Q: The target is a peptidase S24/S26A/S26B/S26C domain-containing protein from Aeromonadaceae: MIARYKNVNLEWLATGEGPKYPGDHSVDTAIAVSKDEFDEEYALVDGYHVTVSTGHGAFNGDDTPVMRRLAFRRKWLKYRNFKPEQLKVVFAKGDSMEPTINSGDSLLINLASTRPIDGEIFVVRLGDDLYAKRIQKRWDGAIELLSDNKEYKEQVIPASELDRLAIIGQVVWIGKDVGK

The starting binder is a nanobody: QVQLVESGGGLVQPGGSLRLSCAASGSNVSINTMGWYRQAPGKQRELVAHIAIFGLTKYADSVKGRFTISRDNAKNTVYLQMNSLKPEDTAVYYCNEERGLGSFFGEPVPGAKDSWGQGTQVTVSS

This is the structural model for those sequences.
Amino acid sequence: MIARYKNVNLEWLATGEGPKYPGDHSVDTAIAVSKDEFDEEYALVDGYHVTVSTGHGAFNGDDTPVMRRLAFRRKWLKYRNFKPEQLKVVFAKGDSMEPTINSGDSLLINLASTRPIDGEIFVVRLGDDLYAKRIQKRWDGAIELLSDNKEYKEQVIPASELDRLAIIGQVVWIGKDVGK
Amino acid sequence: QVQLVESGGGLVQPGGSLRLSCAASGSNVSINTMGWYRQAPGKQRELVAHIAIFGLTKYADSVKGRFTISRDNAKNTVYLQMNSLKPEDTAVYYCNEERGLGSFFGEPVPGAKDSWGQGTQVTVSS
């Protein structure tokens, strides 16, 4: 049964802080969904102010506290075979993955998926910076890092230099703010 | 060139505490997987704790609740706070930076291409 949300304290729903119901300030709290009912249907995924470059930008985050949480239906997570504790949200900056990823897009990263999958998008670390790139494996063990924006050249990491590359996780969902 | 310099080891009585430090250069500890390993005489080097991007941590079962890994990104330094020390904790402790395509959720095994410090001795005895 999916409970309907009415008169739930919106600060609590967005952050998990403050009173769950506005009982001190509202007369219409009787229909609110319990925390247990919410947790049965939704998992919260932590979002970080860790800017992931999709162009020539540098990583501009530090290891800061969670800035926000996004709720995902557990049914959808189960359908995708995702474990919520292995997911994180970060933000894209730059244009190297246009039109697939635009600057300001939210990226859902599956941290358990670190094995290269041809044609899929990953967050990778190159040196001291994070990038979103499409990965292609070569027969000779090299890794190609591809930008969807054709104005950017591909990068080829030879097998002998793969220690300079780390795969942080696979981009599995993109949240776009469109319209006003 | 990554360089890792450990400090803070020494002799301590059982039940005591030490804090190990690992100052890194040529590396960004905020986004790299950094770890502490230890090696007792005649044993293989084993994971003690590691910390990854987003502050994700993992501990060996033998140290859970007693040891805490942390980092100071401004100083580019990783710490291991060791409390309630036991004689079994006696070992050389090494700072590690994971290199290559490793996975934080997999079983960590020291890689040949990882960066290592020179080690600091911790001795727990009466």

Where do they meet?

A: The site includes a largely hydrophobic patch of the target, with Val90, Leu111, Ile167 and Ile168, and charged residues such as Arg125, Asp128 and Asp163. The binder approaches through its three loops, CDR1, CDR2 and CDR3. Numbering is sequential along each chain, not by an antibody scheme. All structures and effects here are a model's predictions, plausible but unverified by experiment. Each mutant is compared with the parent, the best design so far.

Q: Does arginine 99 to asparagine, in CDR3, strengthen or weaken binding?

A: It is predicted to weaken it greatly. Arg99 hydrogen-bonds to the backbone of the target's Asp163. Asparagine may be too short to do so, but the mutant cannot be placed reliably, so its contacts are unknown.

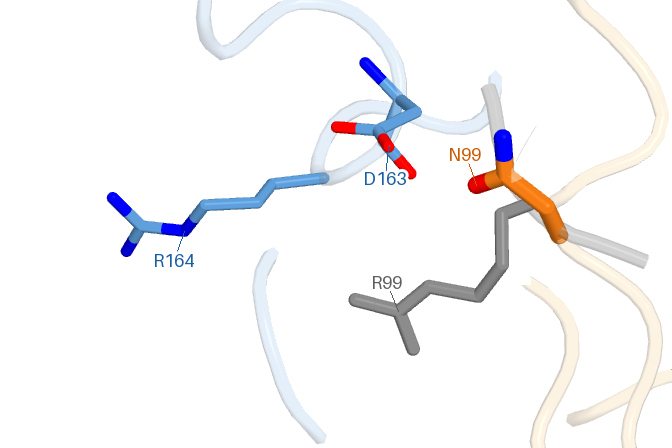
Arginine 99 to asparagine near the target's Asp163 and Arg164, with the old side chain gray, the new one orange and target residues blue. Each close-up shows one of several predicted models, with close polar atoms joined by dashes; only those that persist from model to model count as bonds in the text.

Q: Is phenylalanine 54 to isoleucine, in CDR2, good or bad news?

A: Very bad news for predicted binding. Phe54 nestles against the target's Tyr48, Lys88, Val90 and Leu111, while the mutant finds no dependable binding position. Isoleucine is also hydrophobic, so the ring's size and flatness probably matter.

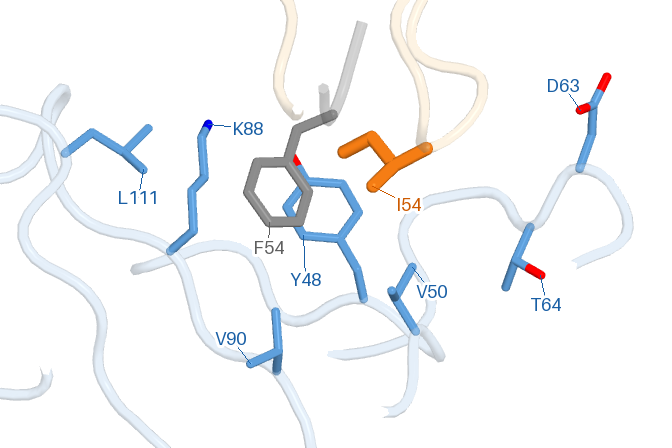
Phenylalanine 54 to isoleucine among the target's Tyr48, Lys88, Val90 and Leu111.

Q: How does asparagine 32 to arginine, in CDR1, rank?

A: Above the parent in predicted binding, so it is carried forward. Asn32 lies against the target's Arg125 and hydrogen-bonds to it. Arg32 still lies there, despite the like charges, and adds a salt bridge to the target's Asp128 and a hydrogen bond to its Gly127 backbone. The binder's Ile31 loses the target's Leu130. This comparison alone cannot say which change matters.

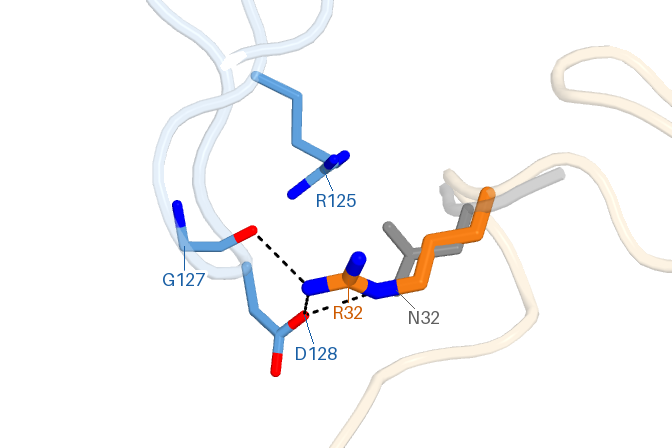
Asparagine 32 to arginine beside the target's Arg125, Gly127 and Asp128.

Q: How would binding shift with leucine 56 to arginine, in CDR2?

A: It is expected to weaken. Leu56 only grazes the target's Lys88 and Leu111. Arg56 presses on Leu111, and the binder shifts. Its Arg99 and Leu101 gain contacts, but its Phe105 leaves the target's Gln86 and Leu111, and its Gly102 loses a hydrogen bond to the target's Thr114. The longer side chain may crowd out better packing.

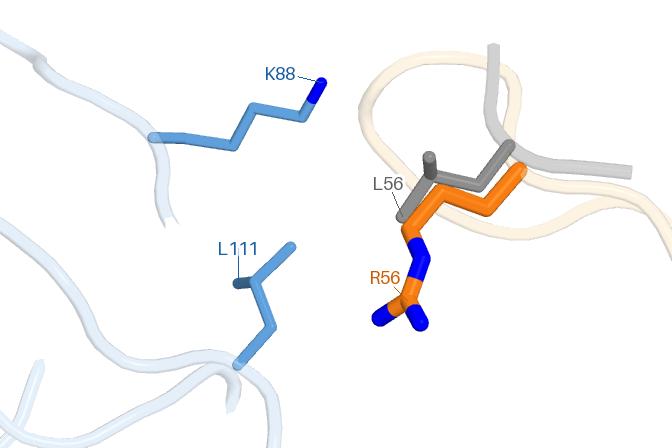
Leucine 56 to arginine near the target's Lys88 and Leu111.

Q: Does arginine 99 to aspartate make a better binder?

A: No, a poorer one by prediction. In this parent, Arg99 forms a salt bridge with the target's Asp163. Asp99 instead makes a backbone hydrogen bond to the target's Arg125, and the binder's Gly102 and Lys113 each lose a hydrogen bond. Losing the charge pair is a likely cause.

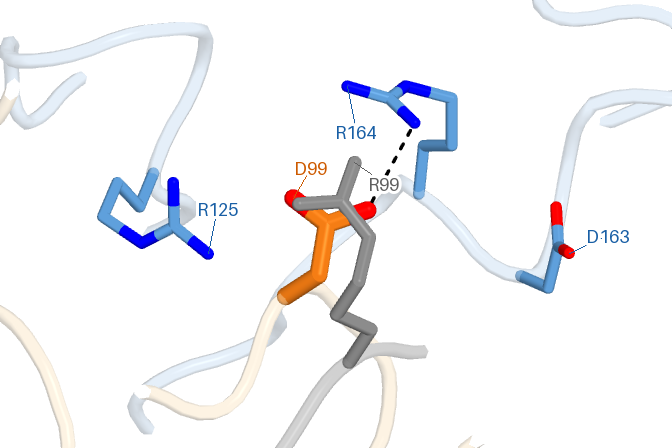
Arginine 99 to aspartate with the target's Arg125, Asp163 and Arg164.

Q: What about serine 30 to proline, in CDR1?

A: Predicted binding suffers badly. Ser30 just brushes the target's Asp62, and Pro30 its Asp63. The binder's Asn28 gains a hydrogen bond while its Gly102 loses one. These small changes don't explain the drop, though proline's rigid backbone may strain the loop.

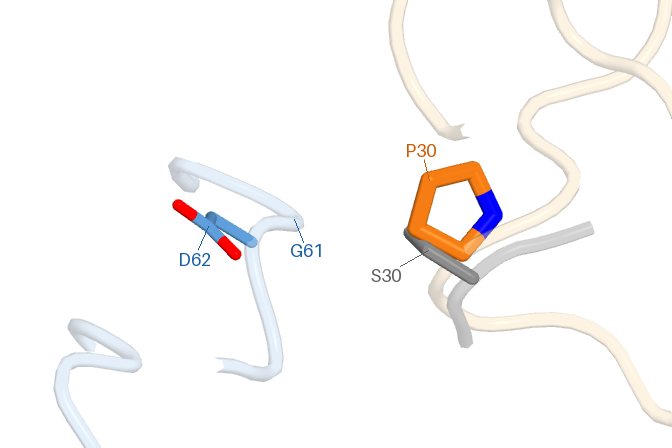
Serine 30 to proline near the target's Gly61 and Asp62.

Q: Is arginine 32 to threonine stronger or weaker?

A: Neither; predicted binding stays about the same, and Arg32 remains. Thr32 keeps the packing on the target's Arg125, losing the bonds to Gly127 and Asp128 but also the clash of charges. The binder's Ile31 gains the target's Asp129 and Leu130. These changes may offset one another, and the salt bridge looks dispensable.

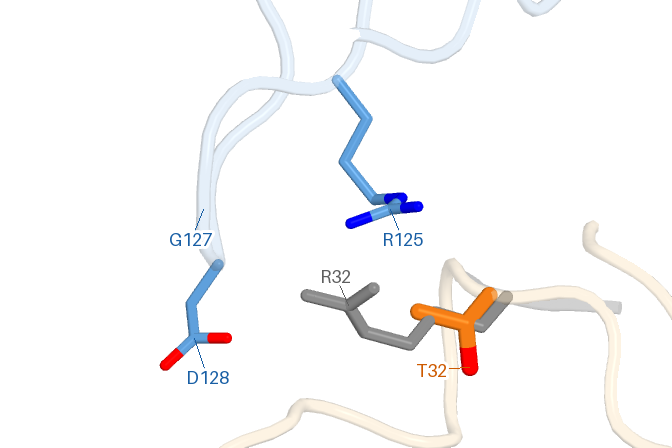
Arginine 32 to threonine beside the target's Arg125, Gly127 and Asp128.

Q: Is arginine 99 to isoleucine good or bad news?

A: Bad news, as modelled binding falls. Ile99 rests against the target's Asp163 but cannot form a salt bridge. Hydrophobic contact seems a poor replacement beside a carboxylate, even with the binder's Ile53 now reaching the target's Phe59.

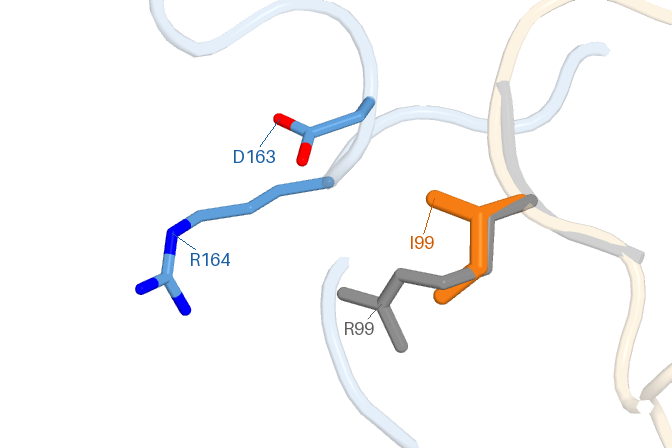
Arginine 99 to isoleucine near the target's Asp163 and Arg164.

Q: Where does asparagine 28 to isoleucine, in CDR1, rank?

A: Above the parent in predicted binding, and the substitution is kept. Both residues lie against the target's Asp128 and hydrogen-bond to it through their backbone, which needs no polar side chain. The unchanged contacts leave the gain unexplained.

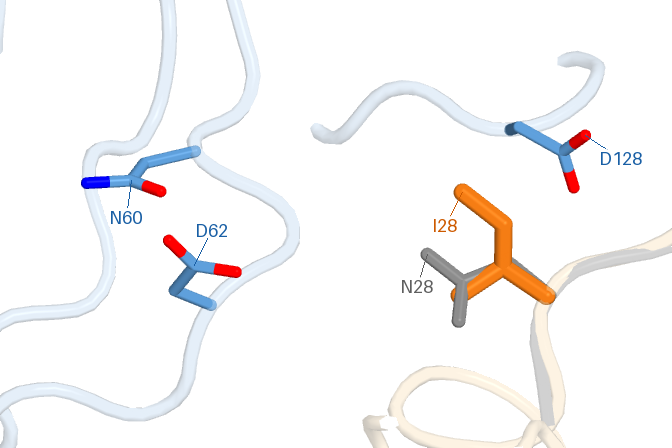
Asparagine 28 to isoleucine with the target's Asn60, Asp62 and Asp128.

Q: How would binding respond to leucine 101 to phenylalanine, in CDR3?

A: It is not expected to shift, so leucine stays. Leu101 sits against the target's Leu165, Ala166 and Ile167. The ring gives up Ala166 and reaches Pro116 and Leu162. This hydrophobic surface apparently accepts either shape.

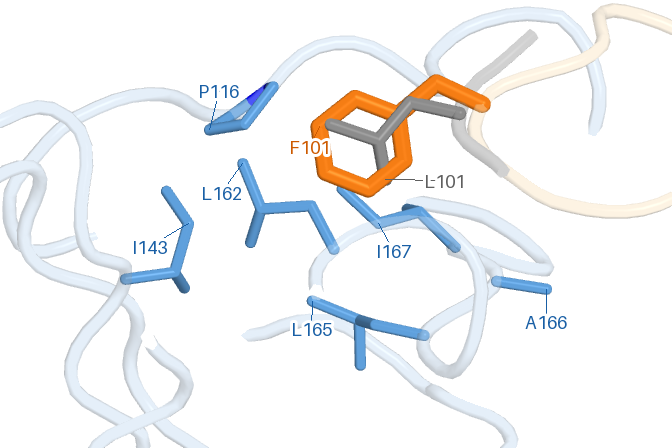
Leucine 101 to phenylalanine among the target's Pro116, Leu162, Leu165, Ala166 and Ile167.

Q: Does serine 103 to glycine, in CDR3, give a better binder?

A: No, the two are predicted to be on par, and serine stays. Ser103 leans on the target's Thr114, which glycine hardly reaches. The binder's Phe54 also loses a backbone hydrogen bond to the target's Tyr48. Neither contact seems to count for much.

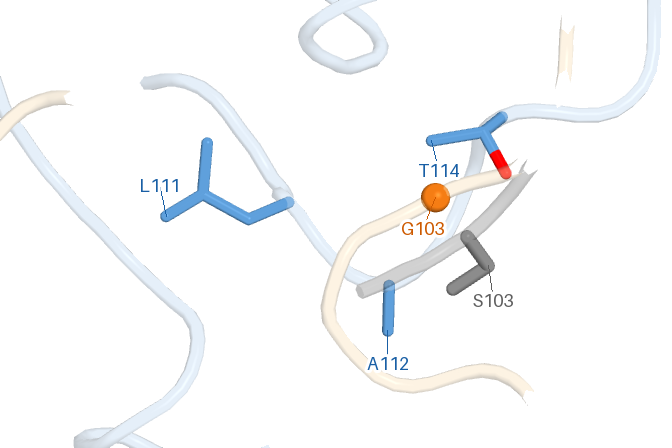
Serine 103 to glycine near the target's Leu111, Ala112 and Thr114.

Q: And phenylalanine 104 to tyrosine, in CDR3?

A: Predicted binding suffers. Phe104 has no lasting contact with the target, and Tyr104 only skims the target's Arg115. The contacts don't reveal why an added hydroxyl hurts.

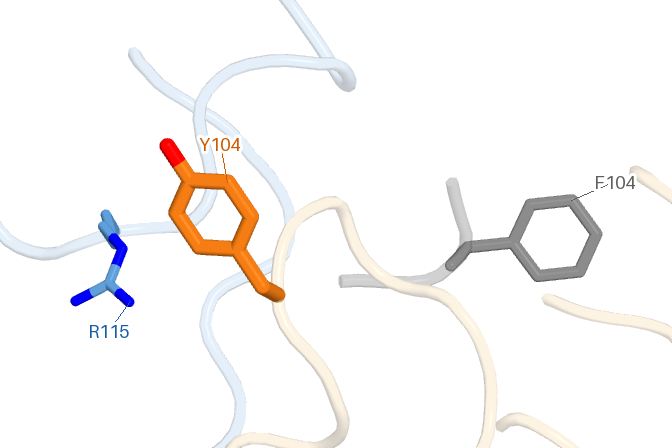
Phenylalanine 104 to tyrosine near the target's Arg115, with the old binder laid onto the new pose.

Q: Does serine 103 to proline strengthen or weaken binding?

A: It is predicted to weaken it sharply. Serine rests on the target's Thr114, whereas the mutant has no trustworthy pose. Since glycine is tolerated, the trouble is probably proline's ring, which restricts the backbone and removes its amide hydrogen.

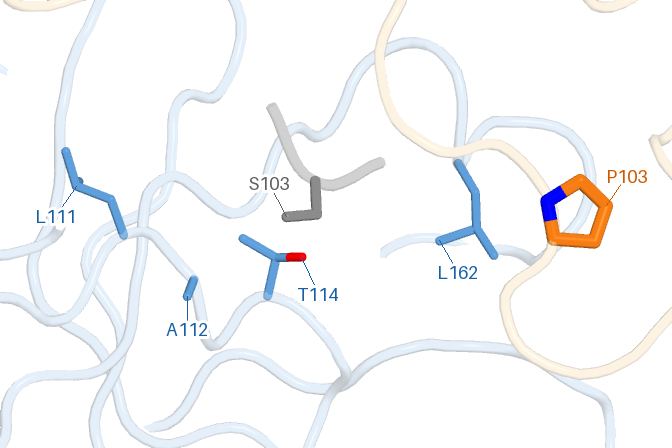
Serine 103 to proline near the target's Leu111, Ala112, Thr114 and Leu162, with the mutant laid onto the parent's pose.

Q: Is serine 27 to glycine, in CDR1, good or bad news?

A: Good news for predicted binding, and this mutant becomes the parent. Either residue makes only glancing contact with the target's Asp128. Over in CDR3, Ser103 gains a backbone hydrogen bond to the target's Thr114. Glycine's flexibility may let the binder settle better, but the contacts don't establish that.

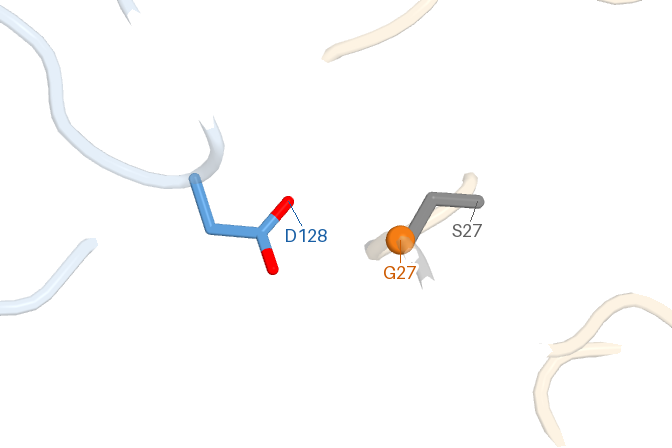
Serine 27 to glycine near the target's Asp128.

Q: How does glycine 102 to valine, in CDR3, rank?

A: Level with the parent in the predictions, so glycine stays. Gly102 hydrogen-bonds through its backbone to the target's Thr114. Val102 holds no stable contact, and the binder's Ser103 loses its bond to Thr114 too, suggesting that both bonds are expendable.

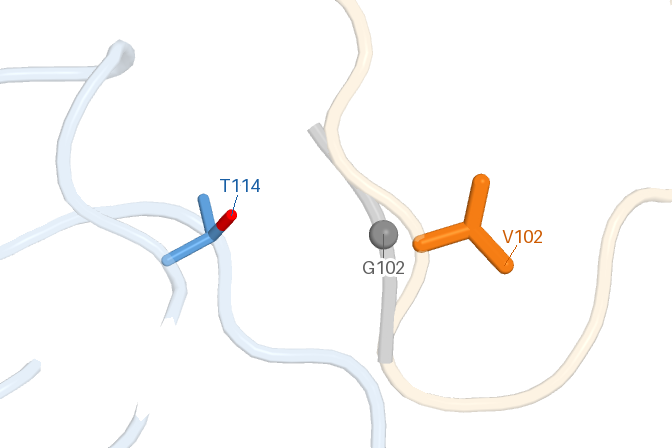
Glycine 102 to valine beside the target's Thr114.

Q: How would binding shift with arginine 99 to glutamate?

A: It is expected to weaken. The salt bridge to the target's Asp163 goes, and Glu99 scarcely meets that residue or the target's Arg125. The binder's Gly100 and Lys113 also lose their bonds to Asp163, and gains at its Ser30, Phe54 and Leu56 don't compensate. Repulsion may contribute, but neutral replacements also fare poorly, which points to the missing arginine.

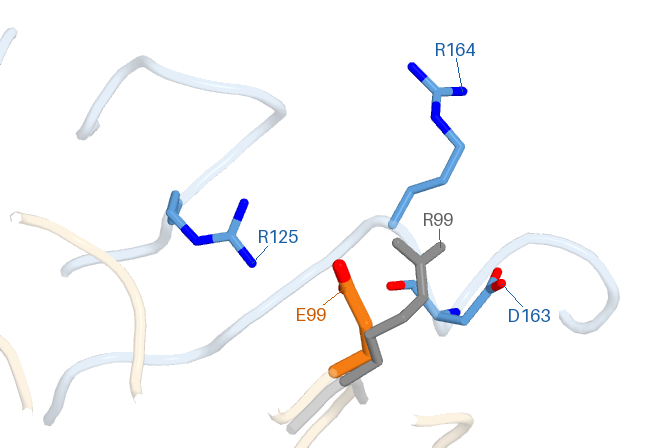
Arginine 99 to glutamate with the target's Arg125, Asp163 and Arg164.

Q: Does glycine 102 to serine make a better binder?

A: No, they are predicted to be on par, and glycine remains. Ser102 keeps only a faint touch on the target's Thr114, and the backbone bonds from binder positions 102 and 103 both disappear. As with valine, the loss seems to cost little.

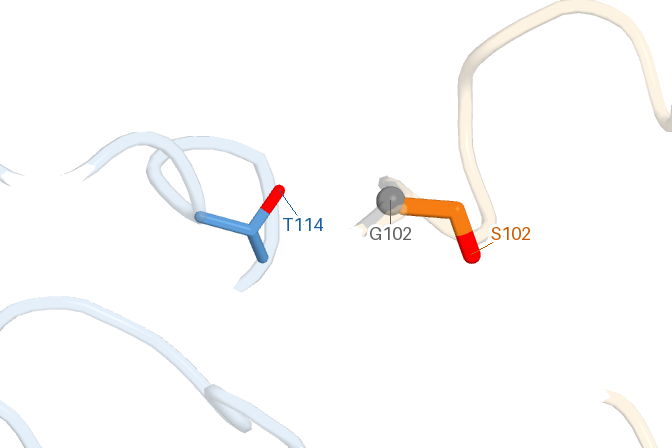
Glycine 102 to serine beside the target's Thr114.

Q: Which design is best overall?

A: The one combining asparagine 32 to arginine, asparagine 28 to isoleucine and serine 27 to glycine, all in CDR1. It is predicted to bind far better than the start, with a confidently modelled interface.

Its sequence is: QVQLVESGGGLVQPGGSLRLSCAASGGIVSIRTMGWYRQAPGKQRELVAHIAIFGLTKYADSVKGRFTISRDNAKNTVYLQMNSLKPEDTAVYYCNEERGLGSFFGEPVPGAKDSWGQGTQVTVSS

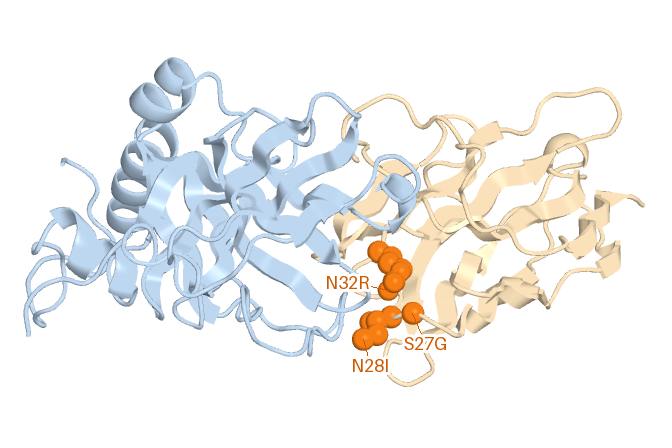
The final complex, with the target pale blue, the binder pale orange and side chains that differ from the start as orange spheres.

Q: What does this target want from a binder?

A: The predictions favor arginine at binder position 99, joining Gly100 and Lys113 around the target's Asp163, and an aromatic ring at 54 against the target's Tyr48, Lys88, Val90 and Leu111. Position 101 takes leucine or phenylalanine against the target's Leu165 and Ile167. The binder's Ile31, Ile53 and Phe105 supply further packing, though no substitution tests them.

Near the target's Arg125 and Asp128, the predictions favor glycine at binder position 27, isoleucine at 28, and arginine or threonine at 32. Position 102 tolerates glycine, valine or serine, and 103 serine or glycine. They disfavor proline at 30 or 103, isoleucine at 54, arginine at 56, tyrosine at 104, and neutral or acidic replacements at 99.